The chemical problem at this site was how to cover a broad, greasy stretch of beta sheet while accommodating the charged side chains scattered around it. The target was a cytoplasmic protein from Gammaproteobacteria, possibly a single domain of it.

Target sequence: MTSKSRIGTATGLFTALGLATALAQSPALDPVRVAPHIYESVLDNERVRVLKVTERSGETPPLHAHPDRVVIFLSPCAWMETADDGRTIMQSYKLGDVLWAGRITHGGKTSRVVQECSILEIELK

The starting design was a 63-residue minibinder with three helices and a phenylalanine-rich N-terminal tail.

Starting sequence: FFFFFFFISRRQAKEVIRILEDLLKDPRFRQRPGADDLRSYIKRALKRLKKQLKRDEDDDFYI

The two are predicted to dock like this:
């Protein structure tokens, strides 16, 4: 058989299906991959992935993507966000606050951590 | 950019409560190092969410 048949016939097909699944999850922007010093996976099962998040004052997390998730603040937290028009907006939360957070891609120079911050994020699969 | 945190609707709050309660019962989570501290925070979050949900239900009955 030619190389065309090998590509279209067997292992390539199953591999392609697996790759398509991996691409749909976009591992290039996975926070655990791009910022392992901030995001630690502490549980990963069929229903959820739980991340322990630790951010230091002055950090600018690199660009990363989040799925829908539950956010639980383990400390007071605050960020300075820079809007498109250059204005800065402070967001702050208290120890024990719980949020539903929708899918987002953020980070890079548009967000700066104001104070040391600990968070638990429960990502929904 | 948008706030990525708000709004917990009544439906979302009930779903979050279920997820958190299931997480507390999951042996894979309970057996991890440091799980006692994280469980304590999750239980506090549950109490807060349930209190909020109960207050919203009381407001509905008055309308």
């Amino acid at each position: 058989m030619t190389s065309k048949s090998r590509i279209g016939t067997a292992t390539g097909l199953f591999t392609a299906l697996g790759l398509a699944t991996a691409l749909a999850q976009s591992p290039a922007l996975d926070p655990v991959r791009v910022a392992p010093h901030i995001y630690e996976s502490v549980l990963d099962n069929e229903r959820v992935r739980v991340l322990k998040v630790t951010e230091r004052s002055g950090e600018t997390p690199p660009l990363h993507a989040h799925p829908d998730r539950v956010v639980i603040f383990l400390s007071p937290c605050a960020w300075m966000e820079t809007a498109d028009d250059g204005r800065t907006i402070m967001q702050s939360y208290k120890l024990g606050d719980v949020l539903w957070a929708g899918r987002i891609t953020h980070g890079g120079k548009t967000s700066r951590v104001v104070q040391e911050c600990s968070i638990l994020e429960i990502e929904l699969k | 950019f948008f706030f990525f945190f708000f709004f917990i609707s009544r439906r979302q709050a009930k779903e979050v409560i279920r997820i958190l309660e299931d997480l507390l019962k999951d042996p894979r989570f309970r057996q991890r190092p440091g799980a006692d501290d994280l469980r304590s925070y999750i239980k506090r979050a549950l109490k807060r969410l349930k209190k909020q949900l109960k207050r919203d239900e009381d407001d509905d009955f008055y309308i």

All structures and effects on binding here were computed, not measured. A script chose the swaps, making each variant from the best design so far, the incumbent. Swaps always refer to the binder.

## Variant 1: F4Y, F29I

Following F4Y and F29I, the binder was predicted to bind less tightly than the starting design. No reliable pose emerged, so any explanation is tentative. Binder Phe4 had made no steady contact, whereas Phe29 in helix 2 had rested on target Leu43, a contact that may have suited a ring.

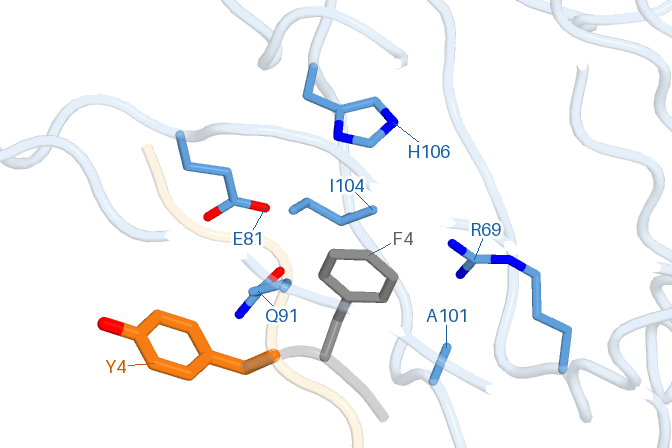
F4Y near target Arg69, Ala101, Ile104 and His106, with the old side chain gray, the new one orange and target residues blue. Dashes in these pictures mark polar contacts in a single prediction; a bond that most other predictions lack is treated as absent in the text.

## Variant 2: F6E, G34D

With F6E and G34D, the modelled grip was far better. Neither loop position had engaged the target before. Now binder Asp34 formed a salt bridge with target Lys52, and Glu6 made a backbone-to-backbone hydrogen bond with target Trp100. Binder Phe5 also settled against target Val71, Phe73 and Trp79, although binder Val16 left Trp100 and Arg32 lost a hydrogen bond.

The new charge pair and the better-seated tail could both have helped. This became the incumbent, carrying both swaps forward.

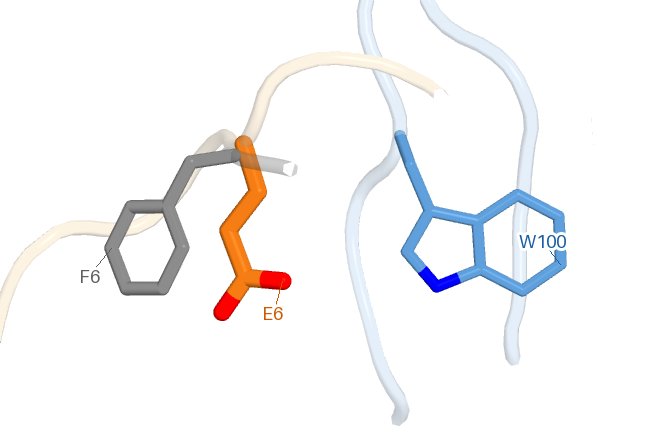
F6E beside target Trp100.

## Variant 3: L38F, Y41V

The predicted effect of L38F and Y41V was a large reduction in binding. In helix 3, Leu38 had only grazed target Val42 and Leu120, while Phe38 pressed against Lys52 and Leu74. Val41 kept tyrosine's contact with Leu74, but binder Asp26 lost its hydrogen bond to target Asn45. The added bulk may have shifted the binder, and valine is also a poor helix former.

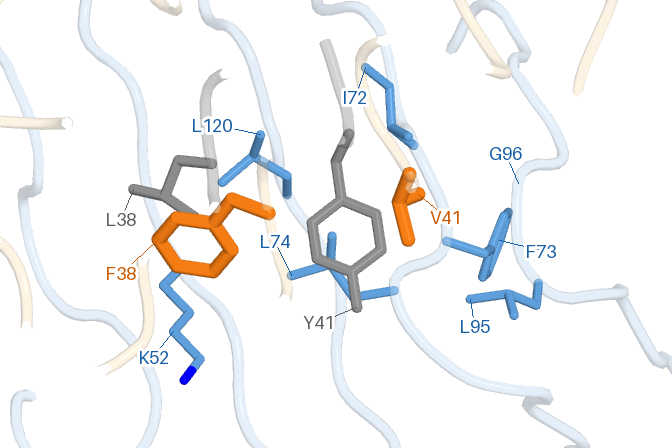
L38F and Y41V among target Lys52, Ile72, Leu74, Leu95 and Leu120.

## Variant 4: F3L, E6D

F3L with E6D was classed as neutral for predicted affinity, so the incumbent stayed. Leu3 only brushed target Gln91, where phenylalanine had packed, suggesting that this tail contact mattered little. Asp6 kept the bond to target Trp100, as a backbone interaction need not depend on side-chain length.

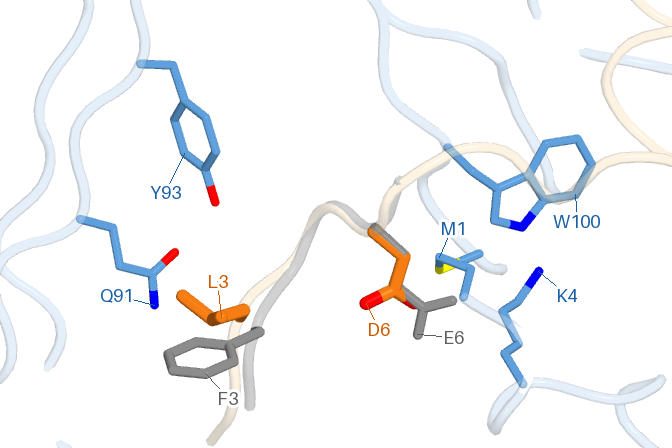
F3L and E6D with target Gln91, Tyr93 and Trp100.

## Variant 5: I8V, R32V

With I8V and R32V, the modelled complex seemed more loosely bound. Binder Ile8 had lain across target Val98, Leu99 and Trp100, but valine, one carbon smaller, held none of them steadily. Val32 still touched target Val42 but could not replace arginine's salt bridge with Glu40. Either loss could explain the decline.

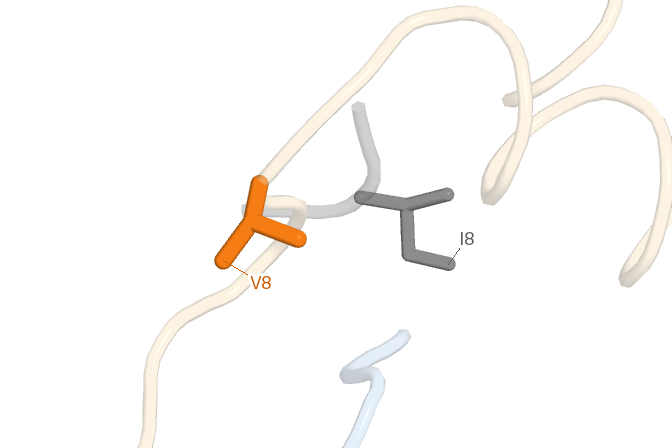
I8V, with the old binder laid onto the new pose and no target residue close enough to draw.

## Variant 6: Q12P, V16T

Owing to Q12P and V16T, the complex was predicted to weaken greatly. Pro12 gave up glutamine's packing on target Trp100, and Thr16 brought a hydroxyl to the nonpolar contact with target Val70. The tail's backbone bond to Trp100 also disappeared. Proline lacks an amide hydrogen and may have distorted helix 1, disturbing the adjoining tail.

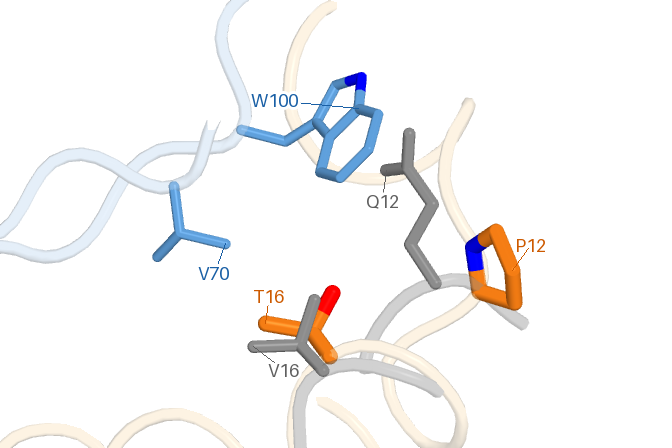
Q12P and V16T by target Trp100 and Val70.

## Variant 7: F5V, E6I, R48H

Following F5V, E6I and R48H, much looser binding was expected. Binder Phe5 had nestled among target Val71, Phe73, Trp79, Tyr93, Leu99 and Ala101, of which valine reached only Leu99. Ile6 preserved the backbone bond. In helix 3, His48 still touched target Gly96 but lost arginine's hydrogen bond to that backbone and its salt bridge with Asp97. A hydrophobic anchor and a polar one thus went together, leaving their separate costs unknown.

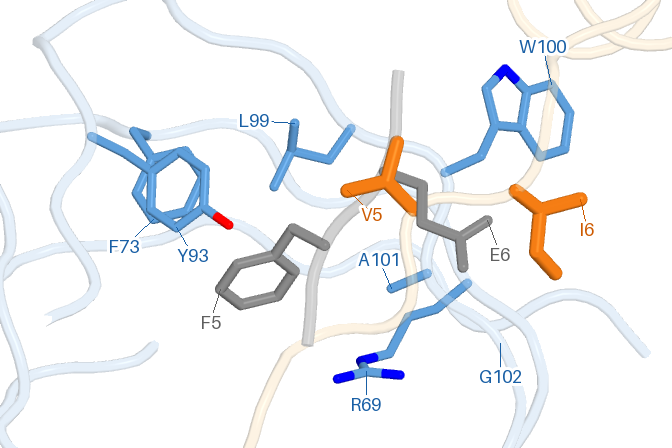
F5V and E6I near target Phe73, Tyr93, Leu99, Trp100 and Ala101.

## Variant 8: F5L, D34E

With F5L and D34E, the computed grip was far worse. Leu5 retained the ring's partners except target Trp79. Glu34 lost aspartate's salt bridge with target Lys52 and sat near Glu40, a like charge. Both swaps looked conservative, yet one extra methylene apparently turned attraction into repulsion, and leucine may have filled the aromatic pocket less well.

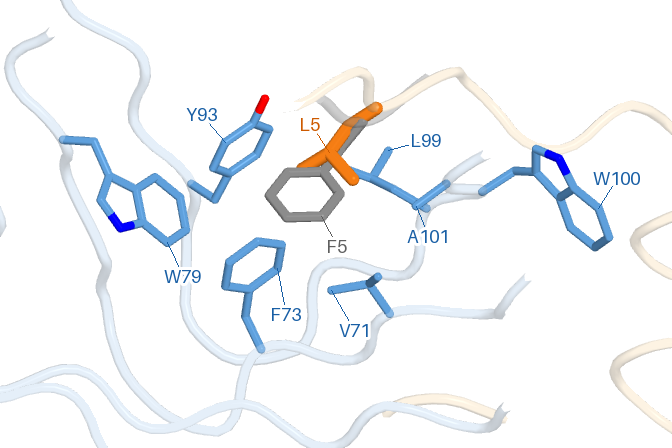
F5L among target Val71, Phe73, Trp79, Tyr93 and Leu99.

## Variant 9: V16I, R32V, K51A

Judged against the incumbent, V16I, R32V and K51A reduced predicted binding. Ile16 packed against target Trp100 instead of Val70, and the tail lost its backbone bond to Trp100, perhaps through crowding. Val32 again forfeited the salt bridge with target Glu40. Binder position 51 had no lasting contact in either form.

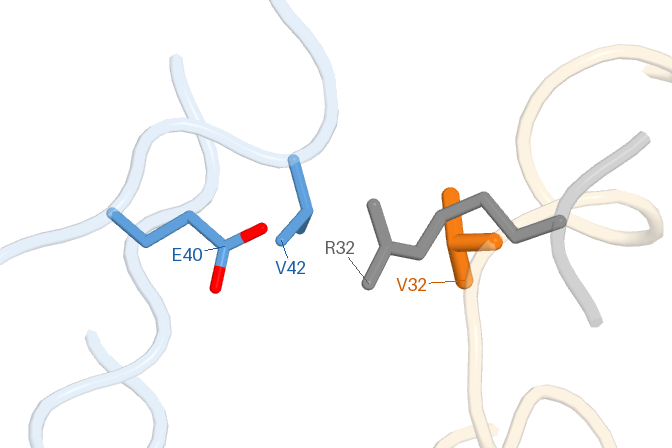
R32V beside target Glu40 and Val42.

## Variant 10: F5Y, F7W, R32S

F5Y, F7W and R32S together were classed as strongly reducing predicted affinity. Tyr5 kept all of phenylalanine's partners, and Trp7 stayed on target Leu99. Ser32 lost the bridge to target Glu40 and scarcely reached Val42. That was the visible damage, though burying tyrosine's hydroxyl could have carried a cost that contacts alone would not reveal.

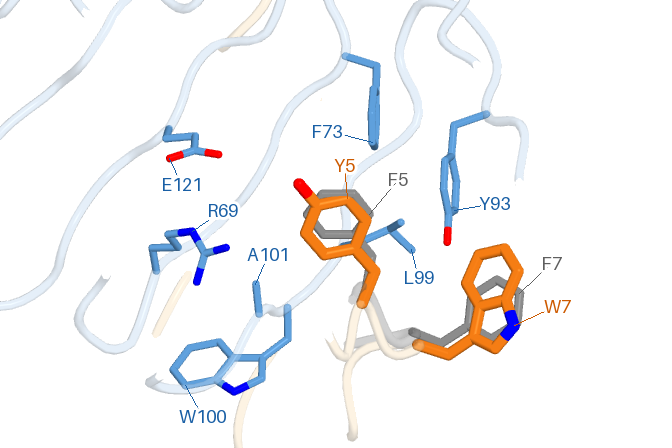
F5Y and F7W near target Arg69, Phe73, Tyr93 and Leu99.

## Variant 11: A45G, L49A

With A45G and L49A, the predicted complex seemed far looser. Binder Ala45 had fitted against target Ile72 and Val98, and Leu49 against Val98. Glycine made only glancing contact, and Ala49 fell out of reach. Trimming both probably left a gap under helix 3, with glycine also making the helix less stable.

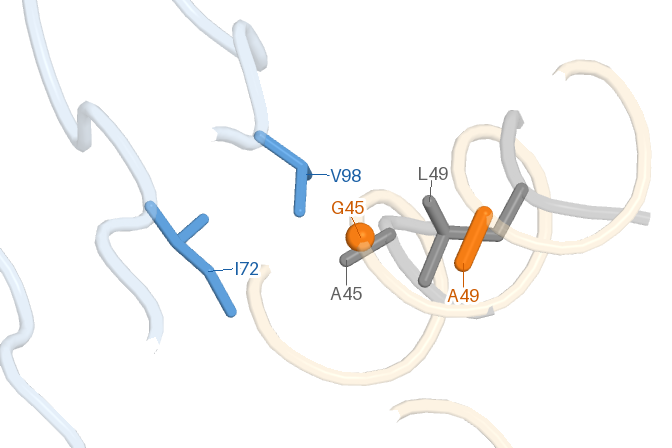
A45G and L49A facing target Ile72 and Val98.

## Variant 12: F5T, L49E

Owing to F5T and L49E, the modelled complex weakened. The small, polar Thr5 merely skimmed target Tyr93 and Leu99. Glu49 still lay on target Val98, placing a charge by a nonpolar surface, while binder Ile8 and Ala45 lost that contact. New packing, including binder Phe2 on target Ile104, may have softened the loss.

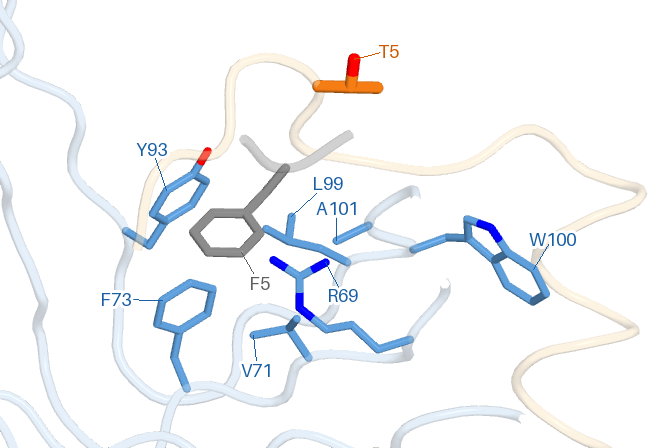
F5T among target Val71, Phe73, Tyr93 and Leu99.

## Variant 13: F4M, E6I, Y41I

Following F4M, E6I and Y41I, the binder was predicted to bind far less tightly. Met4 kept target Ile104 but lost His106, while Ile41 added Leu95 to tyrosine's contact with Leu74. Ile6 packed on target Trp100 and Ala101 without the backbone bond, and binder Phe5 withdrew from Val71, Phe73 and Trp79.

The tail had apparently shifted. Since Ile6 had kept the bond in variant 7, isoleucine alone was not a sufficient explanation.

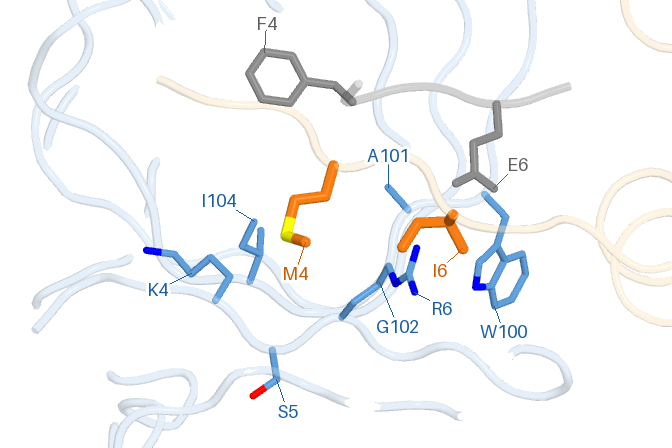
F4M and E6I near target Trp100, Ala101, Gly102 and Ile104.

## Variant 14: D26T, I42M

With D26T and I42M, the predicted grip was worse. In the loop after helix 1, Asp26 had hydrogen-bonded to target Asn45 and leaned on Leu43. Threonine lost the bond and most of the packing. Met42 kept isoleucine's contact with target Leu120, making the loop swap the likelier, though unproven, cause.

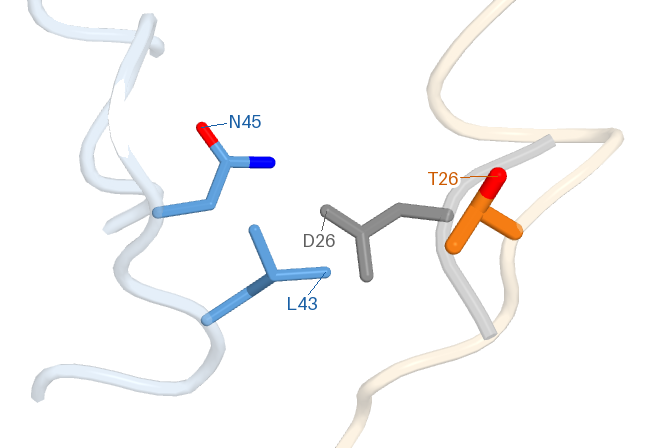
D26T beside target Leu43 and Asn45.

## Variant 15: Q12E, I19D, R32S

The computed effect of Q12E, I19D and R32S was a steep drop in binding, with no trustworthy pose to inspect. Binder Gln12 had packed on target Trp100, Ile19 on Leu124, and Arg32 had paired with Glu40. The swaps put acids at two packing positions and removed that positive charge, all plausible penalties.

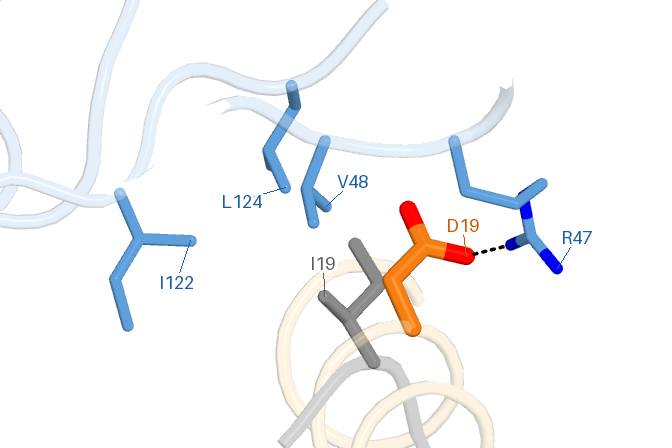
I19D near target Arg47, Val48, Ile122 and Leu124.

## Variant 16: I19D, Y41V, R48N

I19D, Y41V and R48N were classed as sharply lowering predicted affinity, and the pose was again uncertain. Binder Tyr41 had covered target Leu74, and Arg48 had made a salt bridge with Asp97 that asparagine could not. Both variants containing Asp19 lacked a dependable pose, hinting that the surface around target Leu124 disfavored a short, charged side chain.

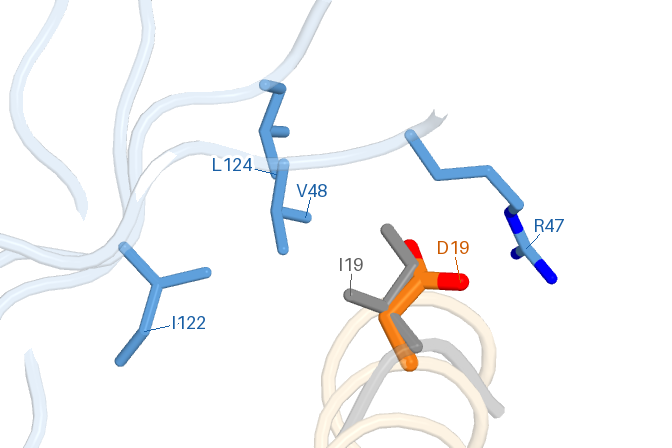
I19D, with the variant laid onto the earlier design's pose, near target Arg47, Val48, Ile122 and Leu124.

## Variant 17: F4G, I8L, E15R

With F4G, I8L and E15R, the modelled complex seemed more tightly bound. Gly4 surrendered the ring's contacts with target Ile104 and His106, lying lightly along Trp100, Ala101 and Gly102. Leu8 kept isoleucine's hold on Val98, Leu99 and Trp100. In helix 1, Glu15 had made no steady contact, whereas Arg15 packed on target Leu124, presumably through its hydrocarbon stem.

Added packing or a more flexible tail could have helped, but no swap was tested alone. All three were kept in the new incumbent.

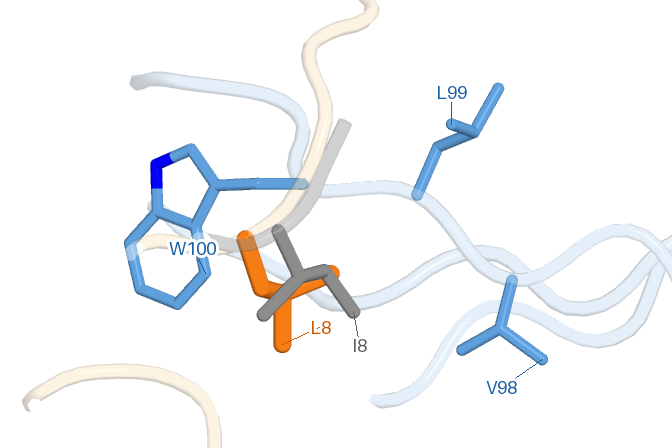
I8L against target Val98, Leu99 and Trp100.

## What the predictions favored

Variant 17 was the best design overall, combining F4G, F6E, I8L, E15R and G34D. Its interface was confidently modelled, and its predicted binding was far better than the start's.

Final sequence: FFFGFEFLSRRQAKRVIRILEDLLKDPRFRQRPDADDLRSYIKRALKRLKKQLKRDEDDDFYI

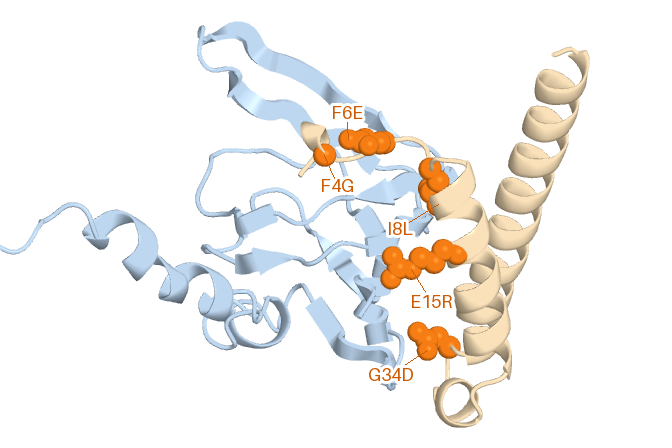
The final complex, with the target pale blue, the binder pale orange and side chains that differ from the start as orange spheres.

Because swaps came in groups, these preferences are inferences. In the binder's tail, the predictions favored phenylalanine at 5 in the pocket around target Phe73 and Tyr93, an acidic residue at 6 with its backbone bonded to Trp100, and leucine or isoleucine at 8. Positions 3 and 4 did not need rings.

Along the helices, they favored nonpolar cover: binder Val16 on target Val70, Phe29 on Leu43, Tyr41 on Leu74, Ile42 on Leu120, and Ala45 and Leu49 on Val98, with Gln12 against Trp100 and Arg15 reaching Leu124. Around that core, they favored polar partners of the right length: binder Asp26 for target Asn45, Arg32 for Glu40, Asp34 for Lys52, and Arg48 for Gly96 and Asp97.

The changes to avoid, on these predictions, were shrinking the hydrophobic anchors, putting proline or glycine in the contacting helices, adding bulk at 38, replacing Ile19 with aspartate, and removing or lengthening the side chains that made salt bridges.